A lone tryptophan sits on a β-strand of the target, small ribosomal subunit protein bS6 from an unclassified Nitrospirota bacterium, at a site that mixes hydrophobic and charged side chains. The binder is a 126-residue nanobody, numbered sequentially along its chain. All structures and effects on binding described here are computed, not measured.

Target sequence: MPQLYESLFILRPSLADEDIPKMLDKVKATVERAGGTVEHLSNWGKRKLAYEIKQEKKGIYVQLNYRGNGAVVAELERLFRLDDAALKYLTVKVEDNKLPPAATEHAKEPEHGGVQ

Starting nanobody: QVQLQESGGGLVQAGGSLRLSCAASGRPVSTLAMGWYRQAPGKEREFVATINRGGRTDYADSVKGRFTISRDNAKNTVYLQMNSLKPEDTAVYYCAADPEIGSLELLRHPIVYDYWGQGTQVTVSS

In silico complex, binder last:
Amino acid sequence: MPQLYESLFILRPSLADEDIPKMLDKVKATVERAGGTVEHLSNWGKRKLAYEIKQEKKGIYVQLNYRGNGAVVAELERLFRLDDAALKYLTVKVEDNKLPPAATEHAKEPEHGGVQ
Amino acid sequence: QVQLQESGGGLVQAGGSLRLSCAASGRPVSTLAMGWYRQAPGKEREFVATINRGGRTDYADSVKGRFTISRDNAKNTVYLQMNSLKPEDTAVYYCAADPEIGSLELLRHPIVYDYWGQGTQVTVSS
């Protein structure tokens, strides 16, 4: 099995409803084009930040699990560094190389679709 | 909405022990990852300990072997048992919670926590 990664990324709270799914599609496409496989994506919606980032006090939190290698991670993080919509990102290797049980269920996207 | 209330801080002599409590309301603590951070005067807030929803724990190197994080689901409370206290442990201790993240590595980062308490002072005299 290729290495499982988890990325948490935080998007600007002012991102328009129609632009959120476009950004998520761009993220998924970036992983796939780099030779990785997206296994799970969840939009957790708008949250208050623990500290201010780029003058924002809130952000849209998105969680992503994907399989690949360091080149896939590098391409995804390059996307986040270059896109003004991304406030912050963190990537970790998943212990045991296994999705947790919650991530293997069909993901809800409760705030996807733009009430935020 | 989760609200967190720390308690149990105080003044203690070096070598002593203290137990901090973080009482949660709004959600069962069994559905939350919980963490402890501390901030000494003039320093940045630093990671102390975390417990994920599955009960796995992680600790900062500076407290490993001396501090234990634990969870009591019946009281909806997370504890930090602090043994062999040193003057360097003097700080305001903050409790934090997150309903979504399960990765211990991510839970070391304060930005990932959705909810925070107001803090409790711990002072260790020499």
């Amino acid at each position: 099995m290729p290495q499982l990664y988890e990325s948490l990324f935080i998007l600007r709270p002012s991102l328009a409803d129609e632009d959120i799914p476009k950004m998520l599609d761009k993220v998924k496409a970036t992983v796939e084009r780099a030779g990785g496989t997206v296994e799970h994506l969840s939009n957790w919606g708008k949250r208050k930040l623990a500290y201010e980032i780029k003058q924002e006090k809130k952000g849209i939190y998105v969680q992503l699990n994907y399989r690949g290698n360091g080149a896939v991670v590098a391409e995804l993080e390059r996307l986040f560094r270059l896109d003004d919509a991304a406030l912050k990102y963190l990537t970790v290797k998943v212990e045991d190389n296994k999705l947790p049980p919650a991530a293997t269920e069909h993901a809800k996207e409760p705030e996807h679709g733009g009430v935020q | 909405q989760v609200q967190l209330q720390e308690s149990g801080g105080g003044l203690v002599q070096a070598g002593g022990s203290l137990r901090l409590s973080c009482a949660a309301s709004g959600r069962p603590v069994s559905t939350l990852a919980m963490g402890w951070y501390r901030q000494a005067p003039g320093k940045e807030r630093e990671f102390v300990a975390t417990i994920n929803r599955g009960g796995r724990t992680d600790y900062a190197d500076s407290v490993k072997g001396r501090f234990t994080i634990s969870r009591d689901n019946a009281k909806n409370t997370v504890y930090l048992q602090m043994n062999s206290l040193k003057p360097e442990d003097t700080a305001v201790y903050y409790c934090a919670a997150d309903p979504e993240i399960g990765s211990l590595e991510l839970l070391r980062h304060p930005i990932v926590y959705d909810y925070w308490g107001q803090g409790t002072q711990v002072t260790v005299s020499s």

The starting design leans on CDR3. Its Glu100 and Ile101 rest against target Trp44, while Leu106, Ile111 and Val112 cover a surface that includes target Leu8, Tyr51, Leu90 and Val92. Binder Asp98 and Asp114 form salt bridges with target Arg47. Each variant is built on and compared with the reference, the best design so far.

If Ile111Phe and Val112Trp were made together, binding would probably be severely compromised. Binder Ile111 nestles among target Leu49, Tyr51, Ile53 and Lys88, and Val112 meets target Leu8. With both enlarged, the nanobody cannot be placed reliably. The rings may be too bulky, though neither can be blamed individually.

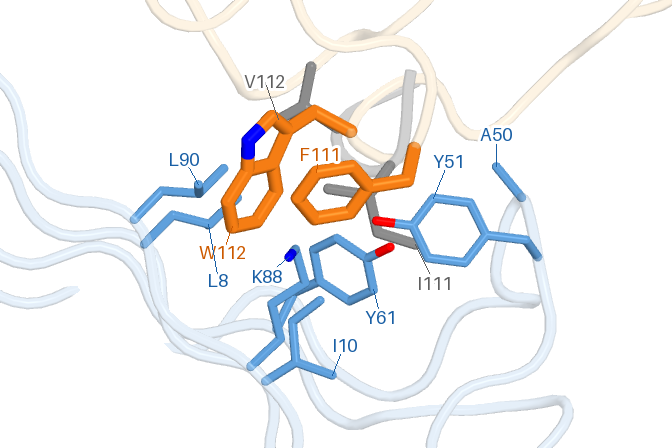
Ile111Phe and Val112Trp are laid onto the earlier pose near target Leu8, Tyr51 and Tyr61, with old side chains gray, new ones orange and target residues blue. Here and below, any dashes link polar atoms that lie close in one sampled model; some don't hold up in repeat predictions, and the text doesn't count them.

With Glu100Pro, predicted binding improves over the reference. Proline keeps the contact with target Trp44, and the pose shifts so that binder Pro99 joins it, while binder Arg56 trades target Glu95 for Asp96. Proline restricts the backbone and may hold the loop against the indole ring. This variant becomes the reference.

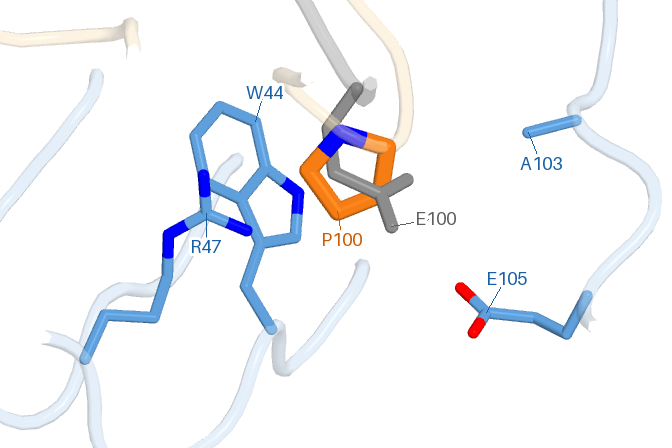
Glu100Pro is shown with target Trp44 and Arg47.

In the modelled complex, the Pro100Ile variant binds far less favorably than the reference. Where proline lay against target Trp44, isoleucine yields no dependable arrangement. Hydrophobicity alone seems insufficient here, and a β-branched side chain may distort the loop.

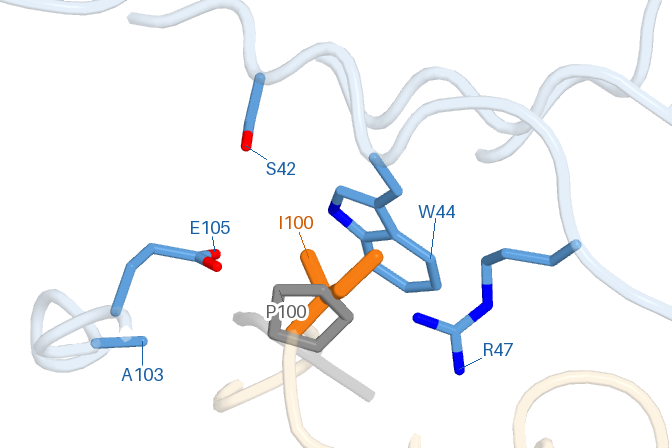
Pro100Ile is laid onto the earlier pose beside target Ser42, Trp44 and Arg47.

In the variant combining Pro99Ala and Pro100Ile, predicted recognition of the target is much poorer. Both prolines that touched target Trp44 are gone, and the pose is uncertain. Since Pro100Ile is already damaging alone, the effect of the alanine remains unknown.

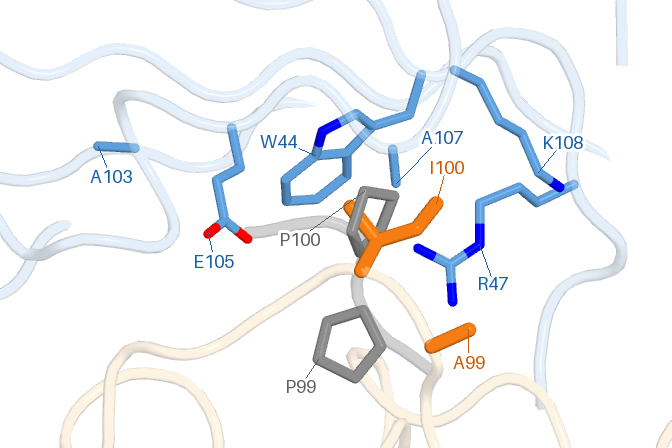
Pro99Ala and Pro100Ile appear with target Trp44, Arg47 and Ala103.

Asp98Val, when placed in the reference, leaves computed binding about where it was. By now this CDR3 aspartate only grazes target Arg47, as does valine, so its charge seems dispensable. The mutation is not kept.

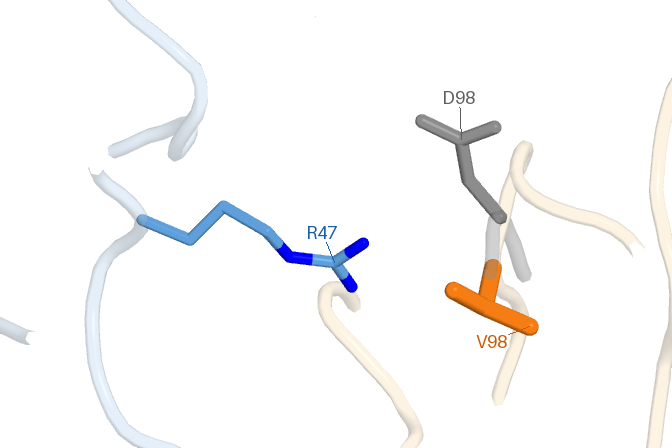
Asp98Val is shown beside target Arg47.

In this binder, Pro100Gln is predicted to reduce binding. Glutamine still lies against target Trp44, but binder Pro99 leaves that ring and binder Arg56 returns to target Glu95. This drift toward the starting pose supports the idea that proline shapes the loop.

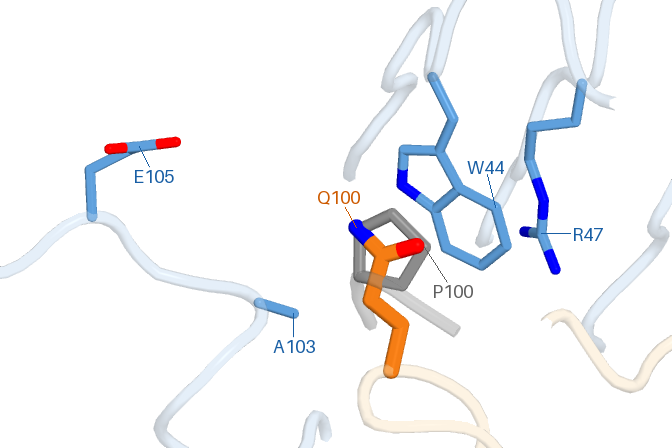
Pro100Gln is shown with target Trp44 and Arg47.

If His109Ile and Asp114Arg were both made in CDR3, binding would probably be weakened. Isoleucine preserves histidine's contact with target Leu90, whereas arginine brings a positive charge close to target Arg47. Repulsion is a plausible cause, but the paired mutations cannot be separated.

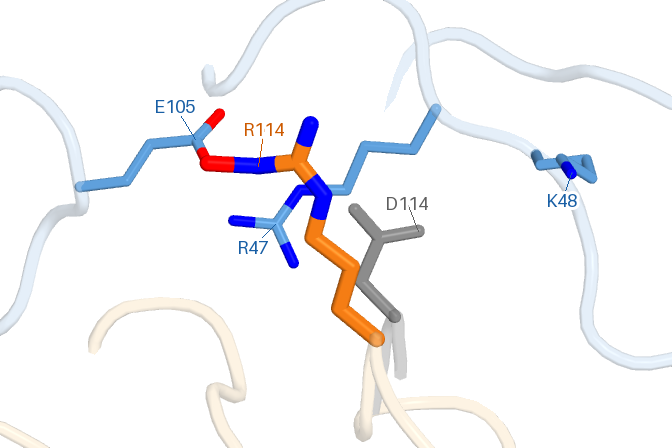
Asp114Arg appears with target Arg47 and Lys48.

With Pro100Leu and Ile111Glu, predicted binding deteriorates sharply. In the reference, the proline touches target Trp44 and the isoleucine touches target Ile10 and Lys88; the variant has no trustworthy pose. A looser loop, a charge on a largely nonpolar surface, or both could be responsible.

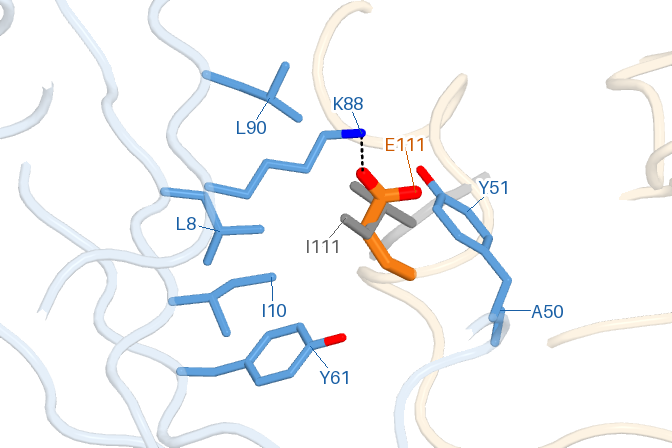
Ile111Glu is shown among target Ile10, Tyr51, Tyr61 and Lys88.

In the computed complex, the Asp114Gln variant binds more favorably than the reference. The aspartate rests against target Arg47 but no longer forms its original salt bridge. Glutamine keeps the packing and adds a hydrogen bond, perhaps because its longer side chain reaches a better geometry. The mutation is carried forward alongside Glu100Pro.

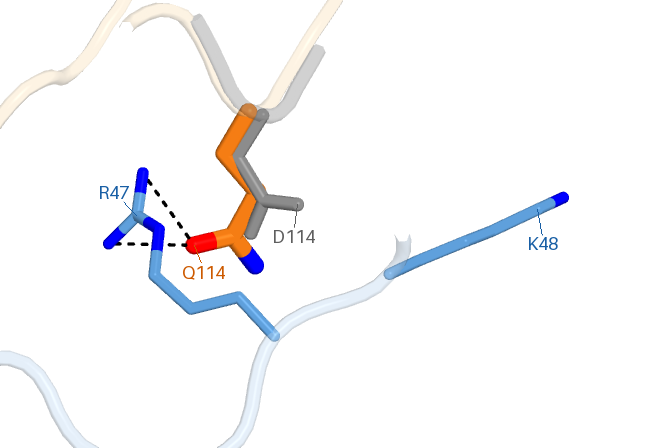
Asp114Gln is shown with target Arg47 and Lys48.

In the Leu106Asp variant, recognition of the target is expected to be far poorer. This CDR3 leucine lies against target Glu6 and Leu90, and with aspartate no convincing complex emerges. The likely costs are lost nonpolar surface and a negative charge next to the target's glutamate.

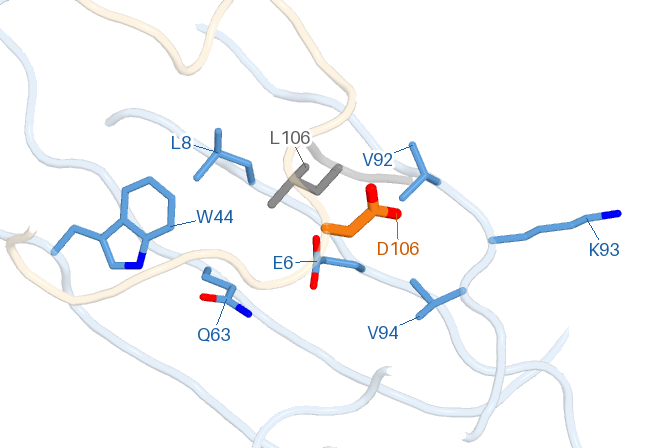
Leu106Asp appears with target Glu6, Leu8 and Val92.

Ser103Phe, when placed in the reference, shifts predicted binding strongly for the worse. This CDR3 serine hydrogen-bonds to target Glu6 through both side-chain and backbone interactions. Phenylalanine settles instead against target Leu8 and Trp44 in an altered pose. The new hydrophobic contacts apparently cannot repay the loss of a small polar anchor.

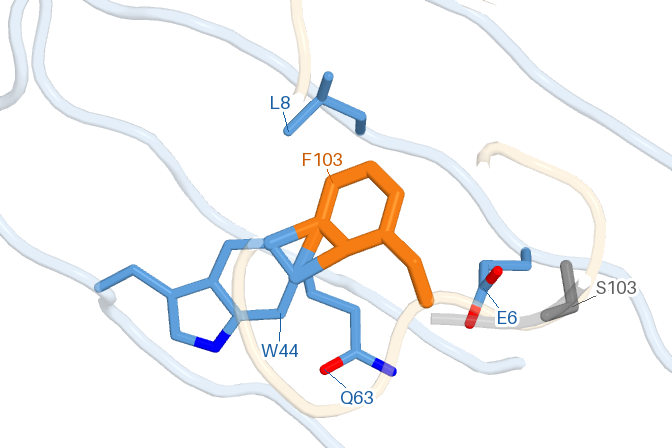
Ser103Phe is shown near target Glu6, Leu8 and Trp44, with the old binder laid onto the new pose.

In this binder, Thr31Ser together with Ile111Pro reduces modelled binding. In CDR1, serine loses threonine's contact with target His106. In CDR3, proline gives up packing against target Ile10, Tyr51 and Lys88, along with a backbone hydrogen bond to target Tyr61. Proline has no amide hydrogen to donate, which may explain the lost bond, although either mutation could contribute to the decline.

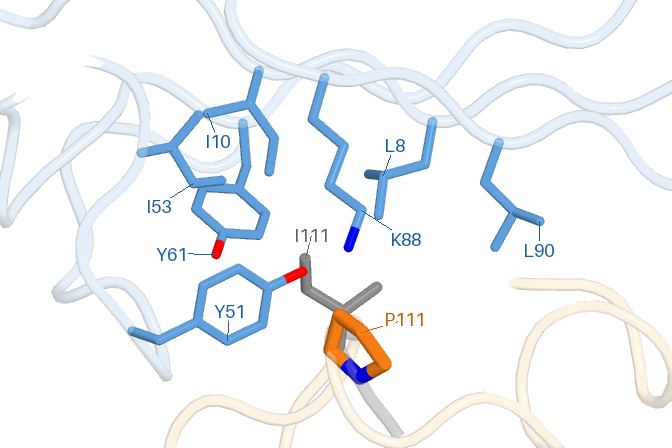
Ile111Pro appears among target Ile10, Tyr51, Tyr61 and Lys88.

If Leu106Thr were made, binding would probably be compromised. Threonine gains a hydrogen bond to target Glu6 but loses leucine's contact with target Leu90, and the pose moves. As with aspartate, a shorter, more polar side chain seems a poor substitute, though this uncharged one costs less.

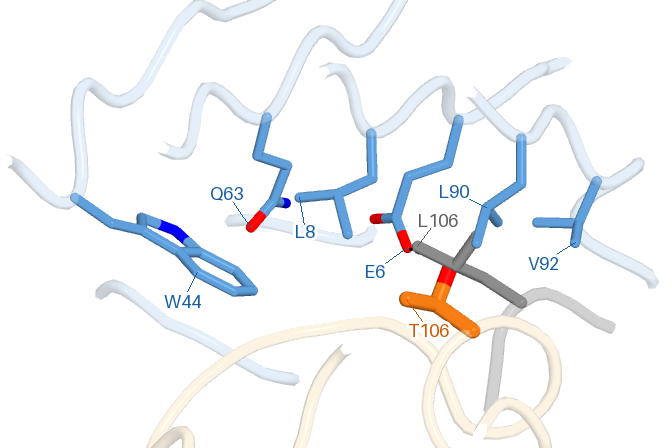
Leu106Thr is shown with target Glu6, Leu90 and Val92.

With Asn52Met in CDR2, predicted binding deteriorates greatly. Asparagine only brushes target Pro101, and methionine only brushes target Pro100, so the local contacts do not explain so large an effect. Elsewhere, binder Arg56 loses its salt bridge to target Asp96, while binder Glu105 gains one to target Lys98.

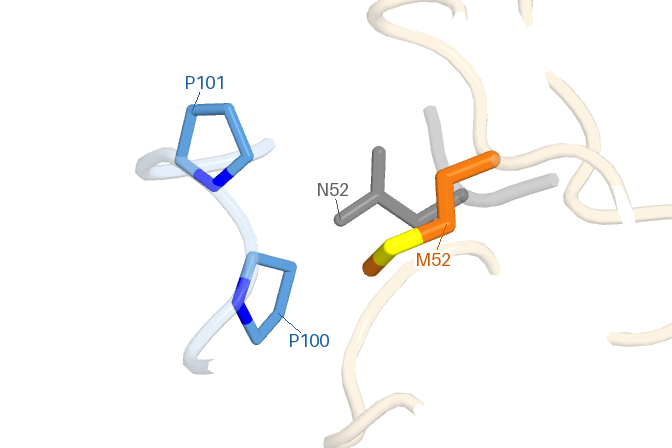
Asn52Met appears beside target Pro100 and Pro101.

In the modelled complex, the variant with Asp98Thr and Tyr115Pro binds more favorably than the reference. Neither new CDR3 residue touches the target consistently, and a backbone hydrogen bond from position 98 to target Arg47 disappears. As the pose shifts, binder Ile101 leaves target Trp44 and Pro100, and CDR2 engages: Asn52 and Arg53 lie against target Pro100, and Arg53 hydrogen-bonds to the backbone of target Pro101. The benefit is presumably indirect and cannot be assigned to either mutation alone. Both enter the reference.

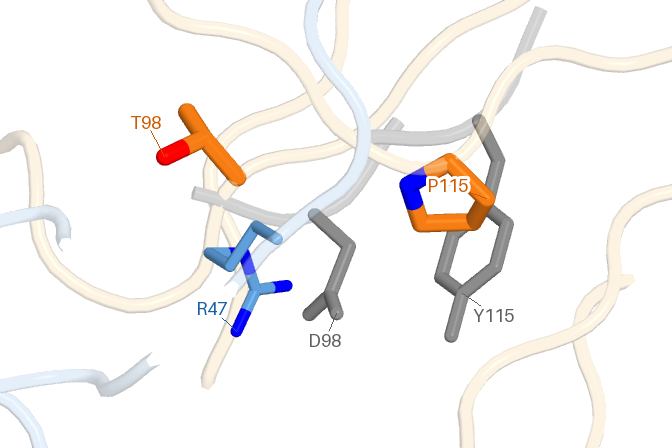
Asp98Thr and Tyr115Pro are shown with target Arg47.

In the Pro100Glu variant, predicted recognition is about equal to that of the reference. Proline touches target Trp44 and Gln63; glutamate keeps the tryptophan contact and forms a salt bridge with target Arg47, while the new CDR2 contacts are lost. These changes may offset each other, which suggests that proline's earlier advantage depends on the surrounding sequence. The reference retains proline.

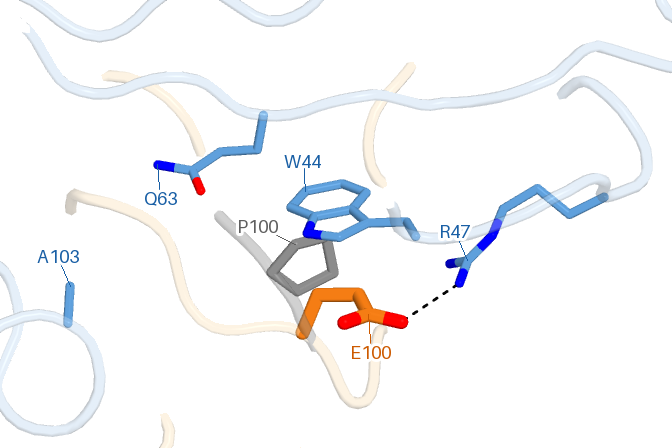
Pro100Glu appears with target Trp44, Arg47 and Gln63.

Val112Glu, when placed in the reference, is expected to weaken binding severely. Valine sits against target Leu8, and with glutamate the binder finds no well-defined position. Burying a carboxylate against leucine would strip away its water without supplying a polar partner.

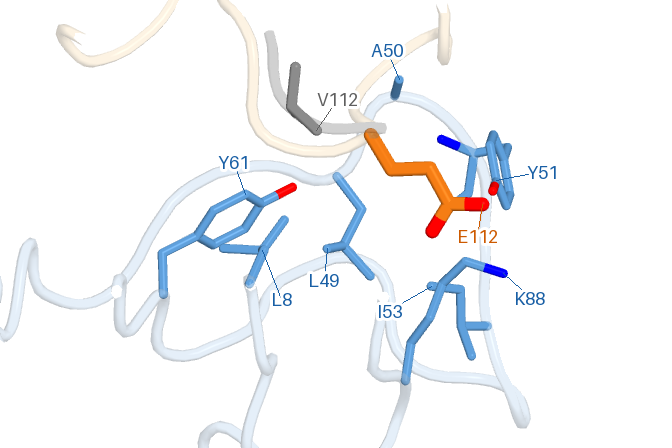
Val112Glu is laid onto the earlier pose near target Leu8, Leu49 and Tyr61.

In this binder, Leu106Tyr greatly reduces predicted binding. Leucine fits against target Glu6, Leu90 and Val92, whereas tyrosine leaves the complex unresolved. Taken with aspartate and threonine, this suggests a position that selects for size and shape as well as nonpolar character.

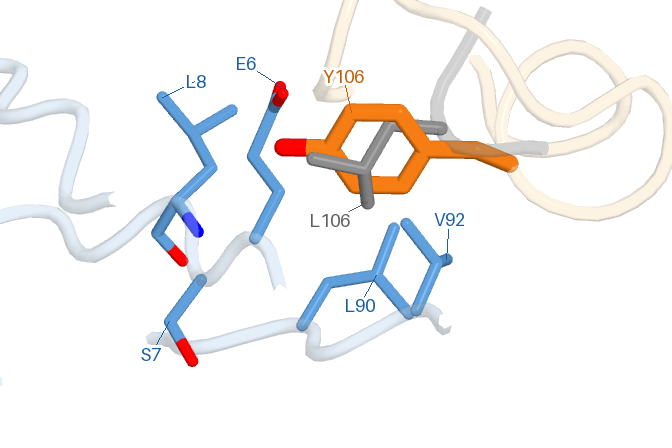
Leu106Tyr is shown with target Glu6, Leu90 and Val92.

The best design overall carries Asp98Thr, Glu100Pro, Asp114Gln and Tyr115Pro. It is predicted to bind far better than the starting nanobody, and its interface is modelled with confidence.

Final sequence: QVQLQESGGGLVQAGGSLRLSCAASGRPVSTLAMGWYRQAPGKEREFVATINRGGRTDYADSVKGRFTISRDNAKNTVYLQMNSLKPEDTAVYYCAATPPIGSLELLRHPIVYQPWGQGTQVTVSS

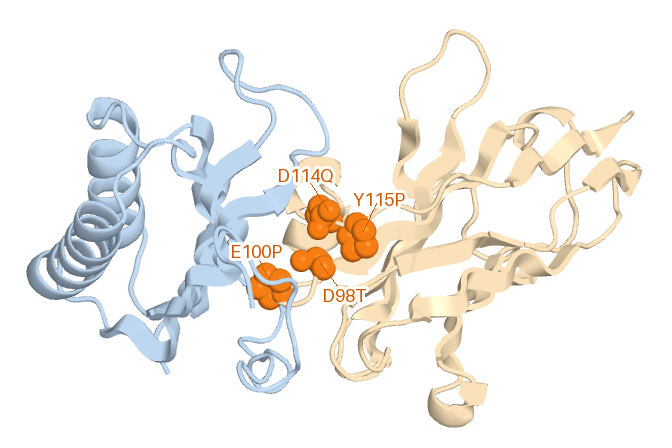
The whole final complex is shown with the target pale blue, the binder pale orange and the side chains that differ from the start as orange spheres.

For this target, the predictions favor a CDR3 that lays medium-sized aliphatic side chains across the strands and a neighboring loop: Leu106 against target Leu90 and Val92, Val112 against target Leu8, and Ile111 among target Leu49, Tyr51 and Ile53, with a backbone hydrogen bond to target Tyr61. Target Trp44 is well served by binder prolines 99 and 100, although glutamate does about as well at position 100 in the final setting.

Around this core, the predictions favor neutral hydrogen-bonding residues, with binder Ser103 at target Glu6 and binder Gln114 at target Arg47. Binder Thr98 and Pro115 are favored as a pair, and CDR2 meets the target's loop from Asp96 to Ala103 through Asn52, Arg53 and Arg56. The changes to avoid in the binder are acidic or bulky aromatic residues in the aliphatic core, threonine at 106, isoleucine or glutamine at 100, phenylalanine at 103 and methionine at 52. Proline at 111 and arginine at 114 are also suspect, though each is seen only alongside another mutation.